Side-chain swaps in a minibinder for D,D-heptose 1,7-bisphosphate phosphatase

The starting design is a 66-residue minibinder that lays its second strand alongside a strand of its target, D,D-heptose 1,7-bisphosphate phosphatase. All structures and binding effects described here are computed, and none is measured.

Target sequence: MKLIILDRDGVLNHDRDDFVKSADEWVPIEGSMDAVAFLKQADYTVVVATNQSGIGRHYFTMQDLNEMHEKLHRLAREAGGGIDGIWFCPHTDSARCHCRKPKPGMVEDILDRFNMSAEGVYMVGDSLRDLQAIAAVGGQPVLVLTGKGKKTLAAGGLPENTQVFDDLLAFAKHLNTQPAPQQDALCSG

Starting binder: MVEIIFYEDDPEYKESKKIFEELKESYLKENGGKLTKEQYNKLIKEFIDELDKRGYVGDYHFIILN

Backbone hydrogen bonds join binder Phe62 and Ile64 to target Phe88 and Ile86. The binder's preceding loop meets the target loop around His91 and His98, while its first strand and second helix also reach the target. Each round makes one swap in the parent, meaning the best design so far.

Q: What does G58A do in the binder loop before the second strand?

A: It is predicted to weaken binding. The backbone of binder Gly58 hydrogen-bonds to target His91, but with alanine the binder cannot be placed reliably. The loop may need a backbone shape that glycine adopts more easily.

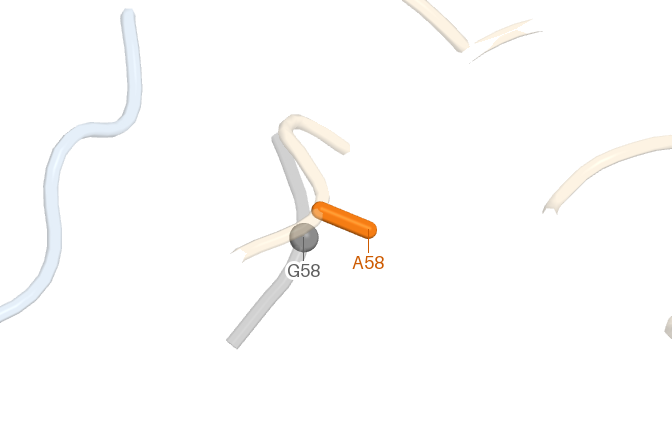
G58A, with no target residue near enough to draw; close-ups show the old side chain in gray, the new in orange and target residues in blue. In every panel, a dashed line is a polar contact in that particular model; the text follows the consensus of the predictions, so the two can differ.

Q: How does D52F fare in the binder's second helix?

A: It underperforms the parent in silico. Binder Asp52 hydrogen-bonds to target His58, which a phenylalanine side chain cannot do. The variant's position on the target is uncertain, so the lost bond and the added bulk are both possible causes.

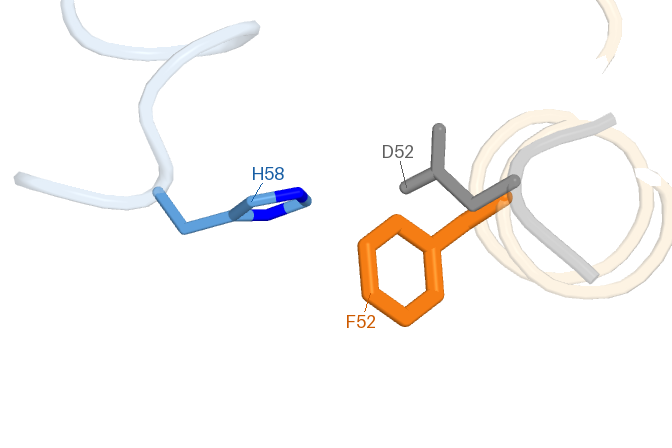
D52F laid onto the parent's pose, beside target His58.

Q: What about I64E, in the binder's second strand?

A: This swap is predicted to strengthen binding greatly, and the variant becomes the parent. Binder Ile64 rests against target Phe88. Glu64 gives up that contact, keeps the backbone bond to target Ile86 and adds a hydrogen bond to target His73. A carboxylate is a good partner for histidine, which may explain the gain. Elsewhere, binder Val2, Asn41 and Phe62 pick up contacts, while binder Ile5 leaves target Asp109.

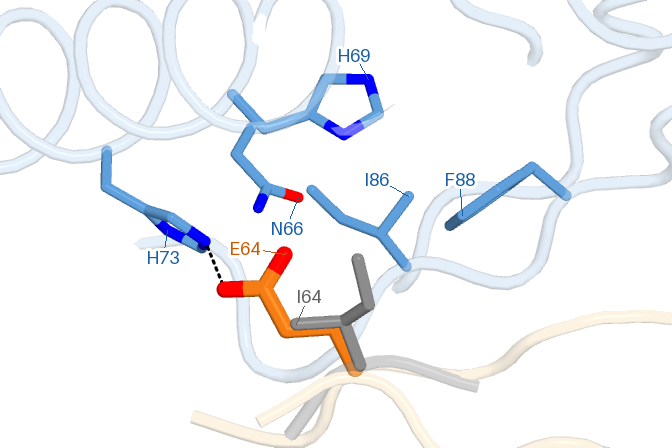
I64E among target Asn66, His69, His73, Ile86 and Phe88.

Q: What follows from F62P in the same strand?

A: The variant scores far below the parent. Binder Phe62 lies against target Met62, Phe88 and Pro90 and pairs with the Phe88 backbone. With proline, no dependable binding arrangement emerges. Proline lacks both the aromatic ring and a backbone NH, so it probably disrupts packing and strand pairing together.

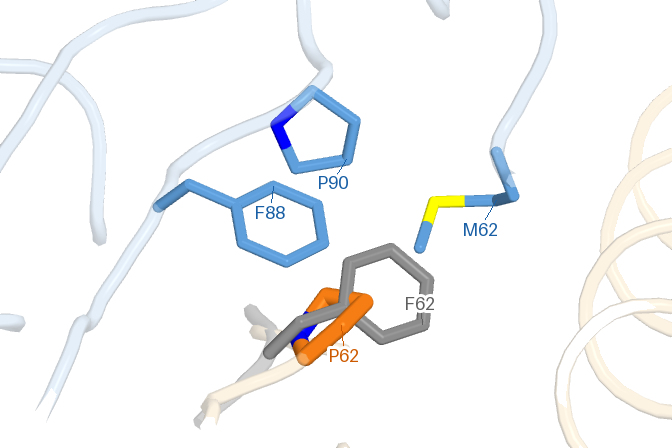
F62P with target Met62, Phe88 and Pro90.

Q: How does K37M affect the binder's second helix?

A: Predicted binding is about the same, and the parent stays. Binder Lys37 forms a salt bridge with target Glu70, whereas Met37 leans on target Asn66, and binder Glu64 gains a bond to target His69. The salt bridge may be worth little, or the new contacts may offset its loss.

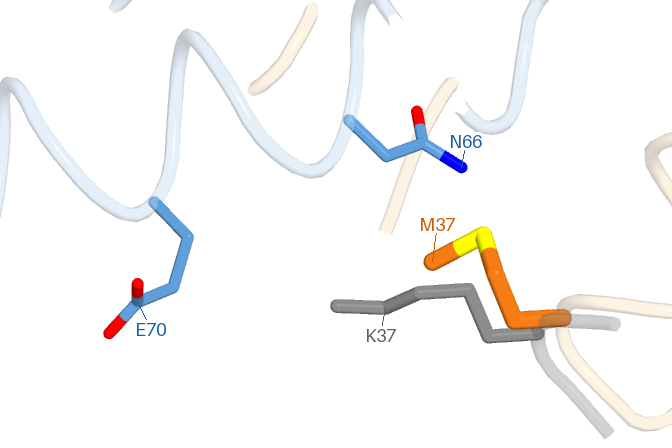
K37M near target Asn66 and Glu70.

Q: What happens with V57L in the binder loop?

A: It is predicted to diminish binding. Binder Val57 touches target His91, while the longer leucine meets target Arg96 instead. The bond from binder Asp52 to target His58 also disappears. A larger hydrophobic group may sit awkwardly against this mostly polar loop.

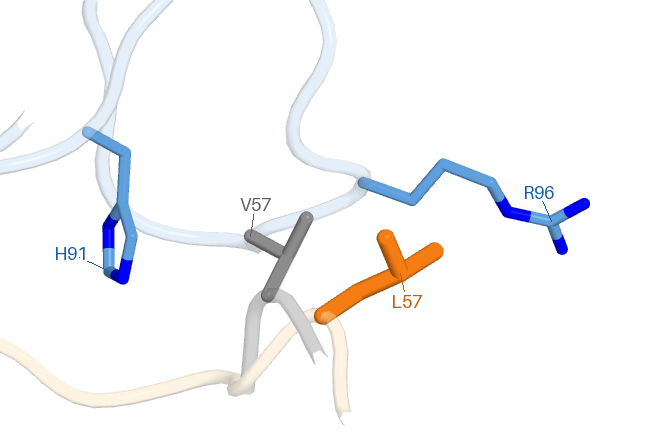
V57L with target His91 and Arg96.

Q: How does D52F behave now that the parent carries Glu64?

A: It scores far below that parent. This time the complex can be modelled, and binder Phe52 loses the bond to target His58 without finding a lasting partner. A large nonpolar ring left with nothing on the target to pack against could be the cost.

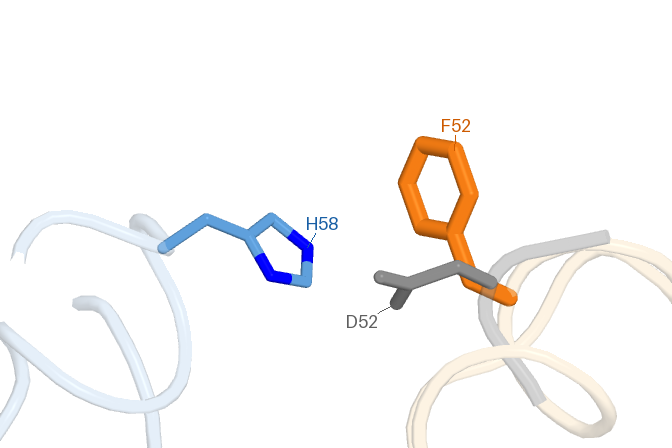
D52F beside target His58.

Q: And D52A, at the same position?

A: It scores level with the parent and is not kept. Binder Ala52 also loses the bond to target His58, and the contacts elsewhere shift just as they do with phenylalanine. The bond therefore seems dispensable, which points to the ring's bulk or hydrophobicity as the trouble with D52F.

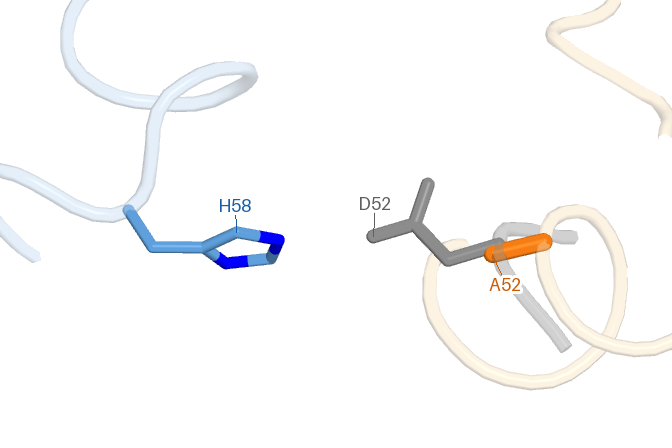
D52A beside target His58.

Q: What does H61N do in the binder's second strand?

A: It is predicted to weaken binding sharply. Binder His61 fits against target Cys99, Met106 and Asp109 and hydrogen-bonds to Asp109. Asn61 keeps that bond and the Cys99 contact but loses the other packing, and binder Tyr7 lets go of target His98 and Gly105. The histidine ring apparently fills space that a small amide cannot.

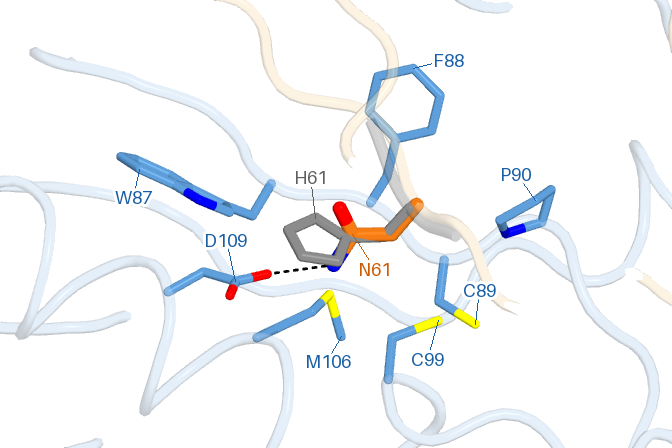
H61N amid target residues including Cys99, Met106 and Asp109.

Q: Where does E64A land?

A: It underperforms the parent in silico by a wide margin. Binder Ala64 retains the backbone bond to target Ile86 but loses the side-chain bond to target His73. Isoleucine and alanine both pair with the strand and both fall well short of glutamate, which suggests that the carboxylate itself supplies the benefit.

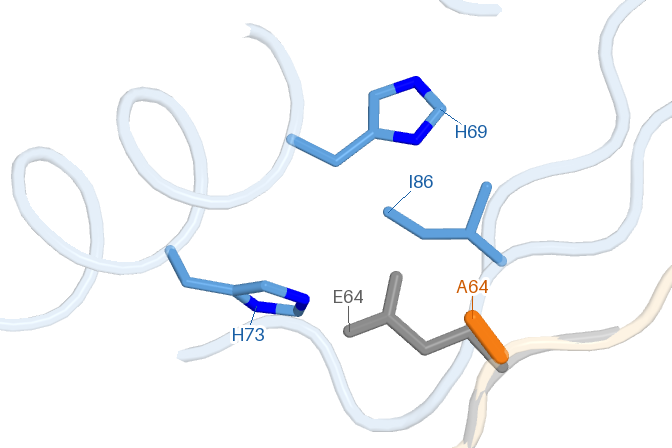
E64A with target His69, His73 and Ile86.

Q: What comes of K45D, a charge reversal in the binder's second helix?

A: It is predicted to boost binding and joins Glu64 in the new parent. Binder Lys45 has no consistent partner, whereas Asp45 settles against target Thr61 and Met62 and hydrogen-bonds to the Met62 backbone. Met62 begins a target helix, where free backbone NH groups typically welcome a short acidic side chain, a likely reason for the gain. Nearby, binder Asn41 shifts from target Asn66 to Gln63.

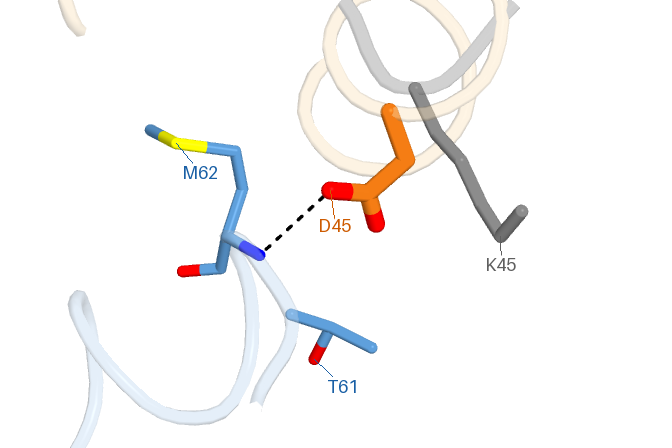
K45D next to target Thr61 and Met62.

Q: How does F62Y compare in the binder's second strand?

A: It scores far below the parent. Like phenylalanine, binder Tyr62 pairs with the target Phe88 backbone and lies against target Phe88 and Pro90, so the contacts do not explain the drop. One possibility is that the added hydroxyl is shielded from water without gaining a partner.

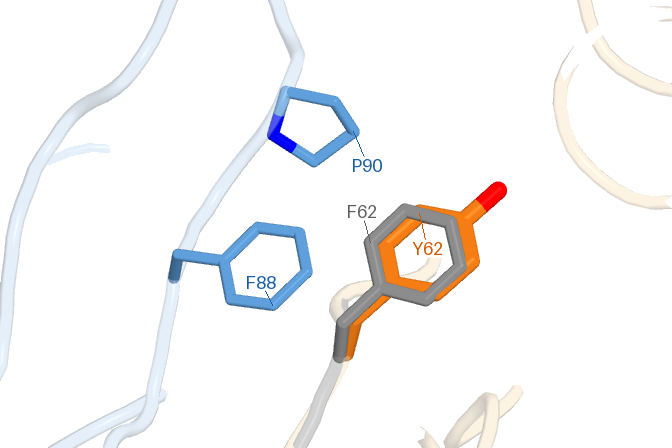
F62Y against target Phe88 and Pro90.

Q: What is the effect of D59Q in the binder loop?

A: Predicted binding hardly moves, so Asp59 stays. The aspartate touches target Cys97 and bonds to both the backbone and side chain of target His98, while Gln59 keeps only the side-chain bond. Binder Tyr7 and Asp52 also lose hydrogen bonds. Such bonds may add little when water can replace them.

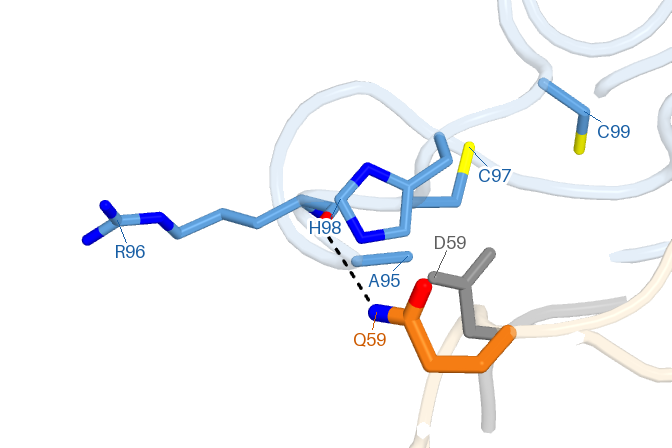
D59Q along the target loop from Ala95 to Cys99.

Q: What about E38Q in the binder's second helix?

A: The variant roughly matches the parent in silico and is set aside. Binder Glu38 and Gln38 each only graze target Gln63, so the charge here seems to matter little.

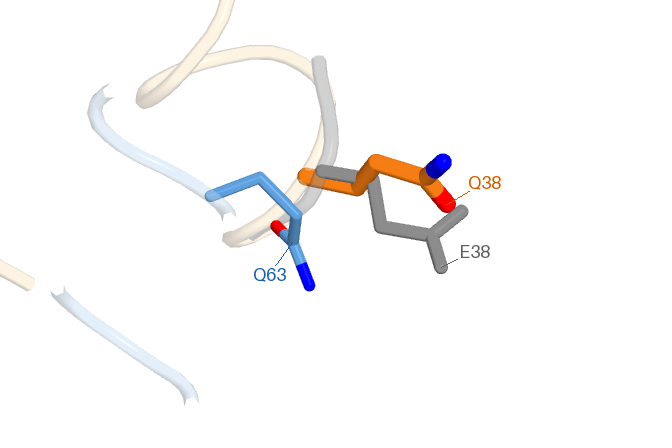
E38Q near target Gln63.

Q: How does E3D fare in the binder's first strand?

A: No real change in binding is predicted, and Glu3 remains. Binder Glu3 forms a salt bridge with target Arg113, which the shorter aspartate does not maintain. As with binder Lys37, the ion pair appears optional.

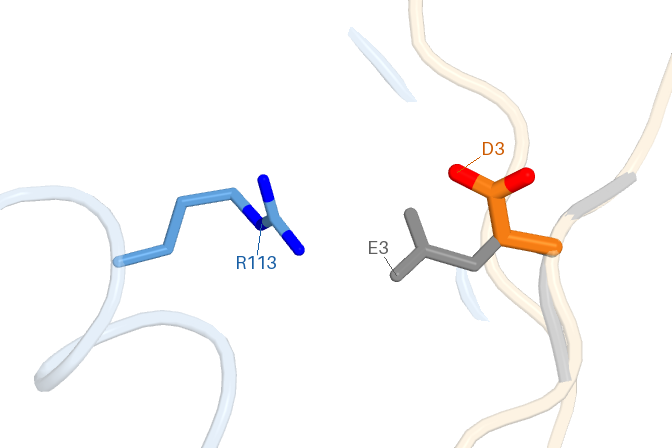
E3D with target Arg113.

Q: What does Y7R do in the loop after that strand?

A: It scores about even with the parent and is not carried forward. Binder Tyr7 lies against target His98, Cys99 and Gly105 and bonds to the Gly105 backbone. Arg7 keeps the His98 contact and forms a salt bridge with target Glu108, plausibly a fair trade.

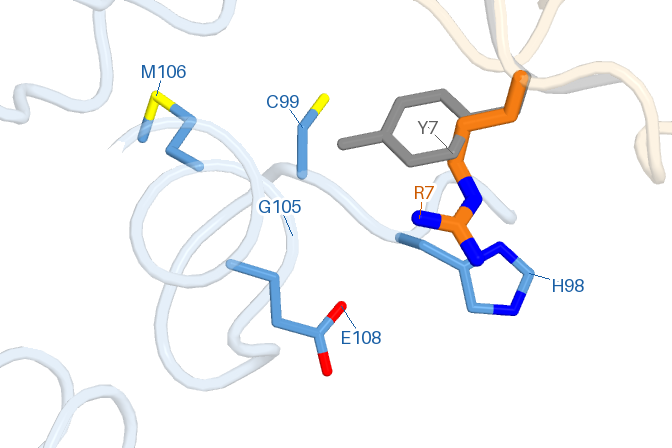
Y7R among target His98, Cys99, Gly105, Met106 and Glu108.

Q: What happens with V57E in the binder loop?

A: It outperforms the parent in silico and is kept. In this parent, binder Val57 touches target Ala95. Glu57 holds that contact and adds hydrogen bonds to the backbone and side chain of target Thr92, while binder Glu64 gains a bond to target His69. Given the leucine result, this site seems to reward hydrogen-bond acceptors over extra hydrophobic bulk.

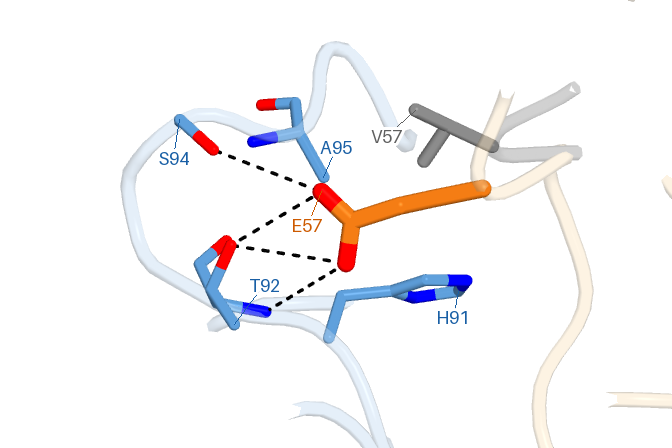
V57E with target His91, Thr92, Ser94 and Ala95.

The best design overall combines I64E, K45D and V57E. It scores far above the start, and its interface is predicted with confidence.

Final binder: MVEIIFYEDDPEYKESKKIFEELKESYLKENGGKLTKEQYNKLIDEFIDELDKRGYEGDYHFIELN

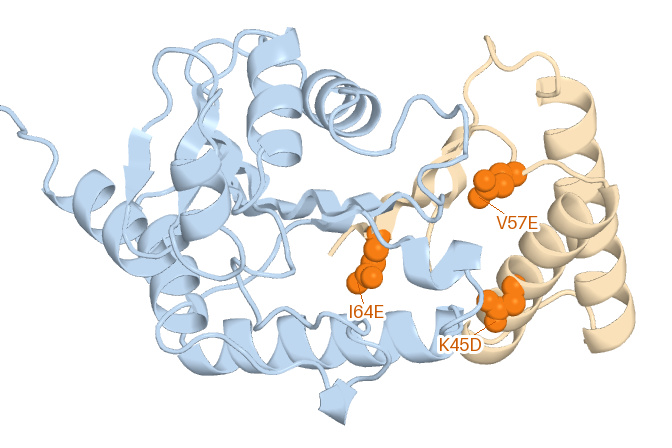
The whole final complex, with the target in pale blue, the binder in pale orange and the side chains changed from the start as orange spheres.

The predictions favor a binder strand paired with target Ile86 and Phe88. On that strand they favor histidine at binder position 61, against target Cys99, Met106 and Asp109, and phenylalanine at 62, over target Phe88 and Pro90, with glycine at 58 in the preceding loop. Around this core they favor acidic side chains with definite hydrogen-bond partners: binder Glu64 for target His73, Asp45 for the target Met62 backbone, and Glu57 for target Thr92.

Binder positions 3, 7, 37, 38 and 59 tolerate the swaps tried, and 52 accepts alanine. On the computed evidence, the binder should avoid phenylalanine at 52, leucine at 57, alanine at 58, asparagine at 61, proline or tyrosine at 62, and nonpolar isoleucine or alanine at 64.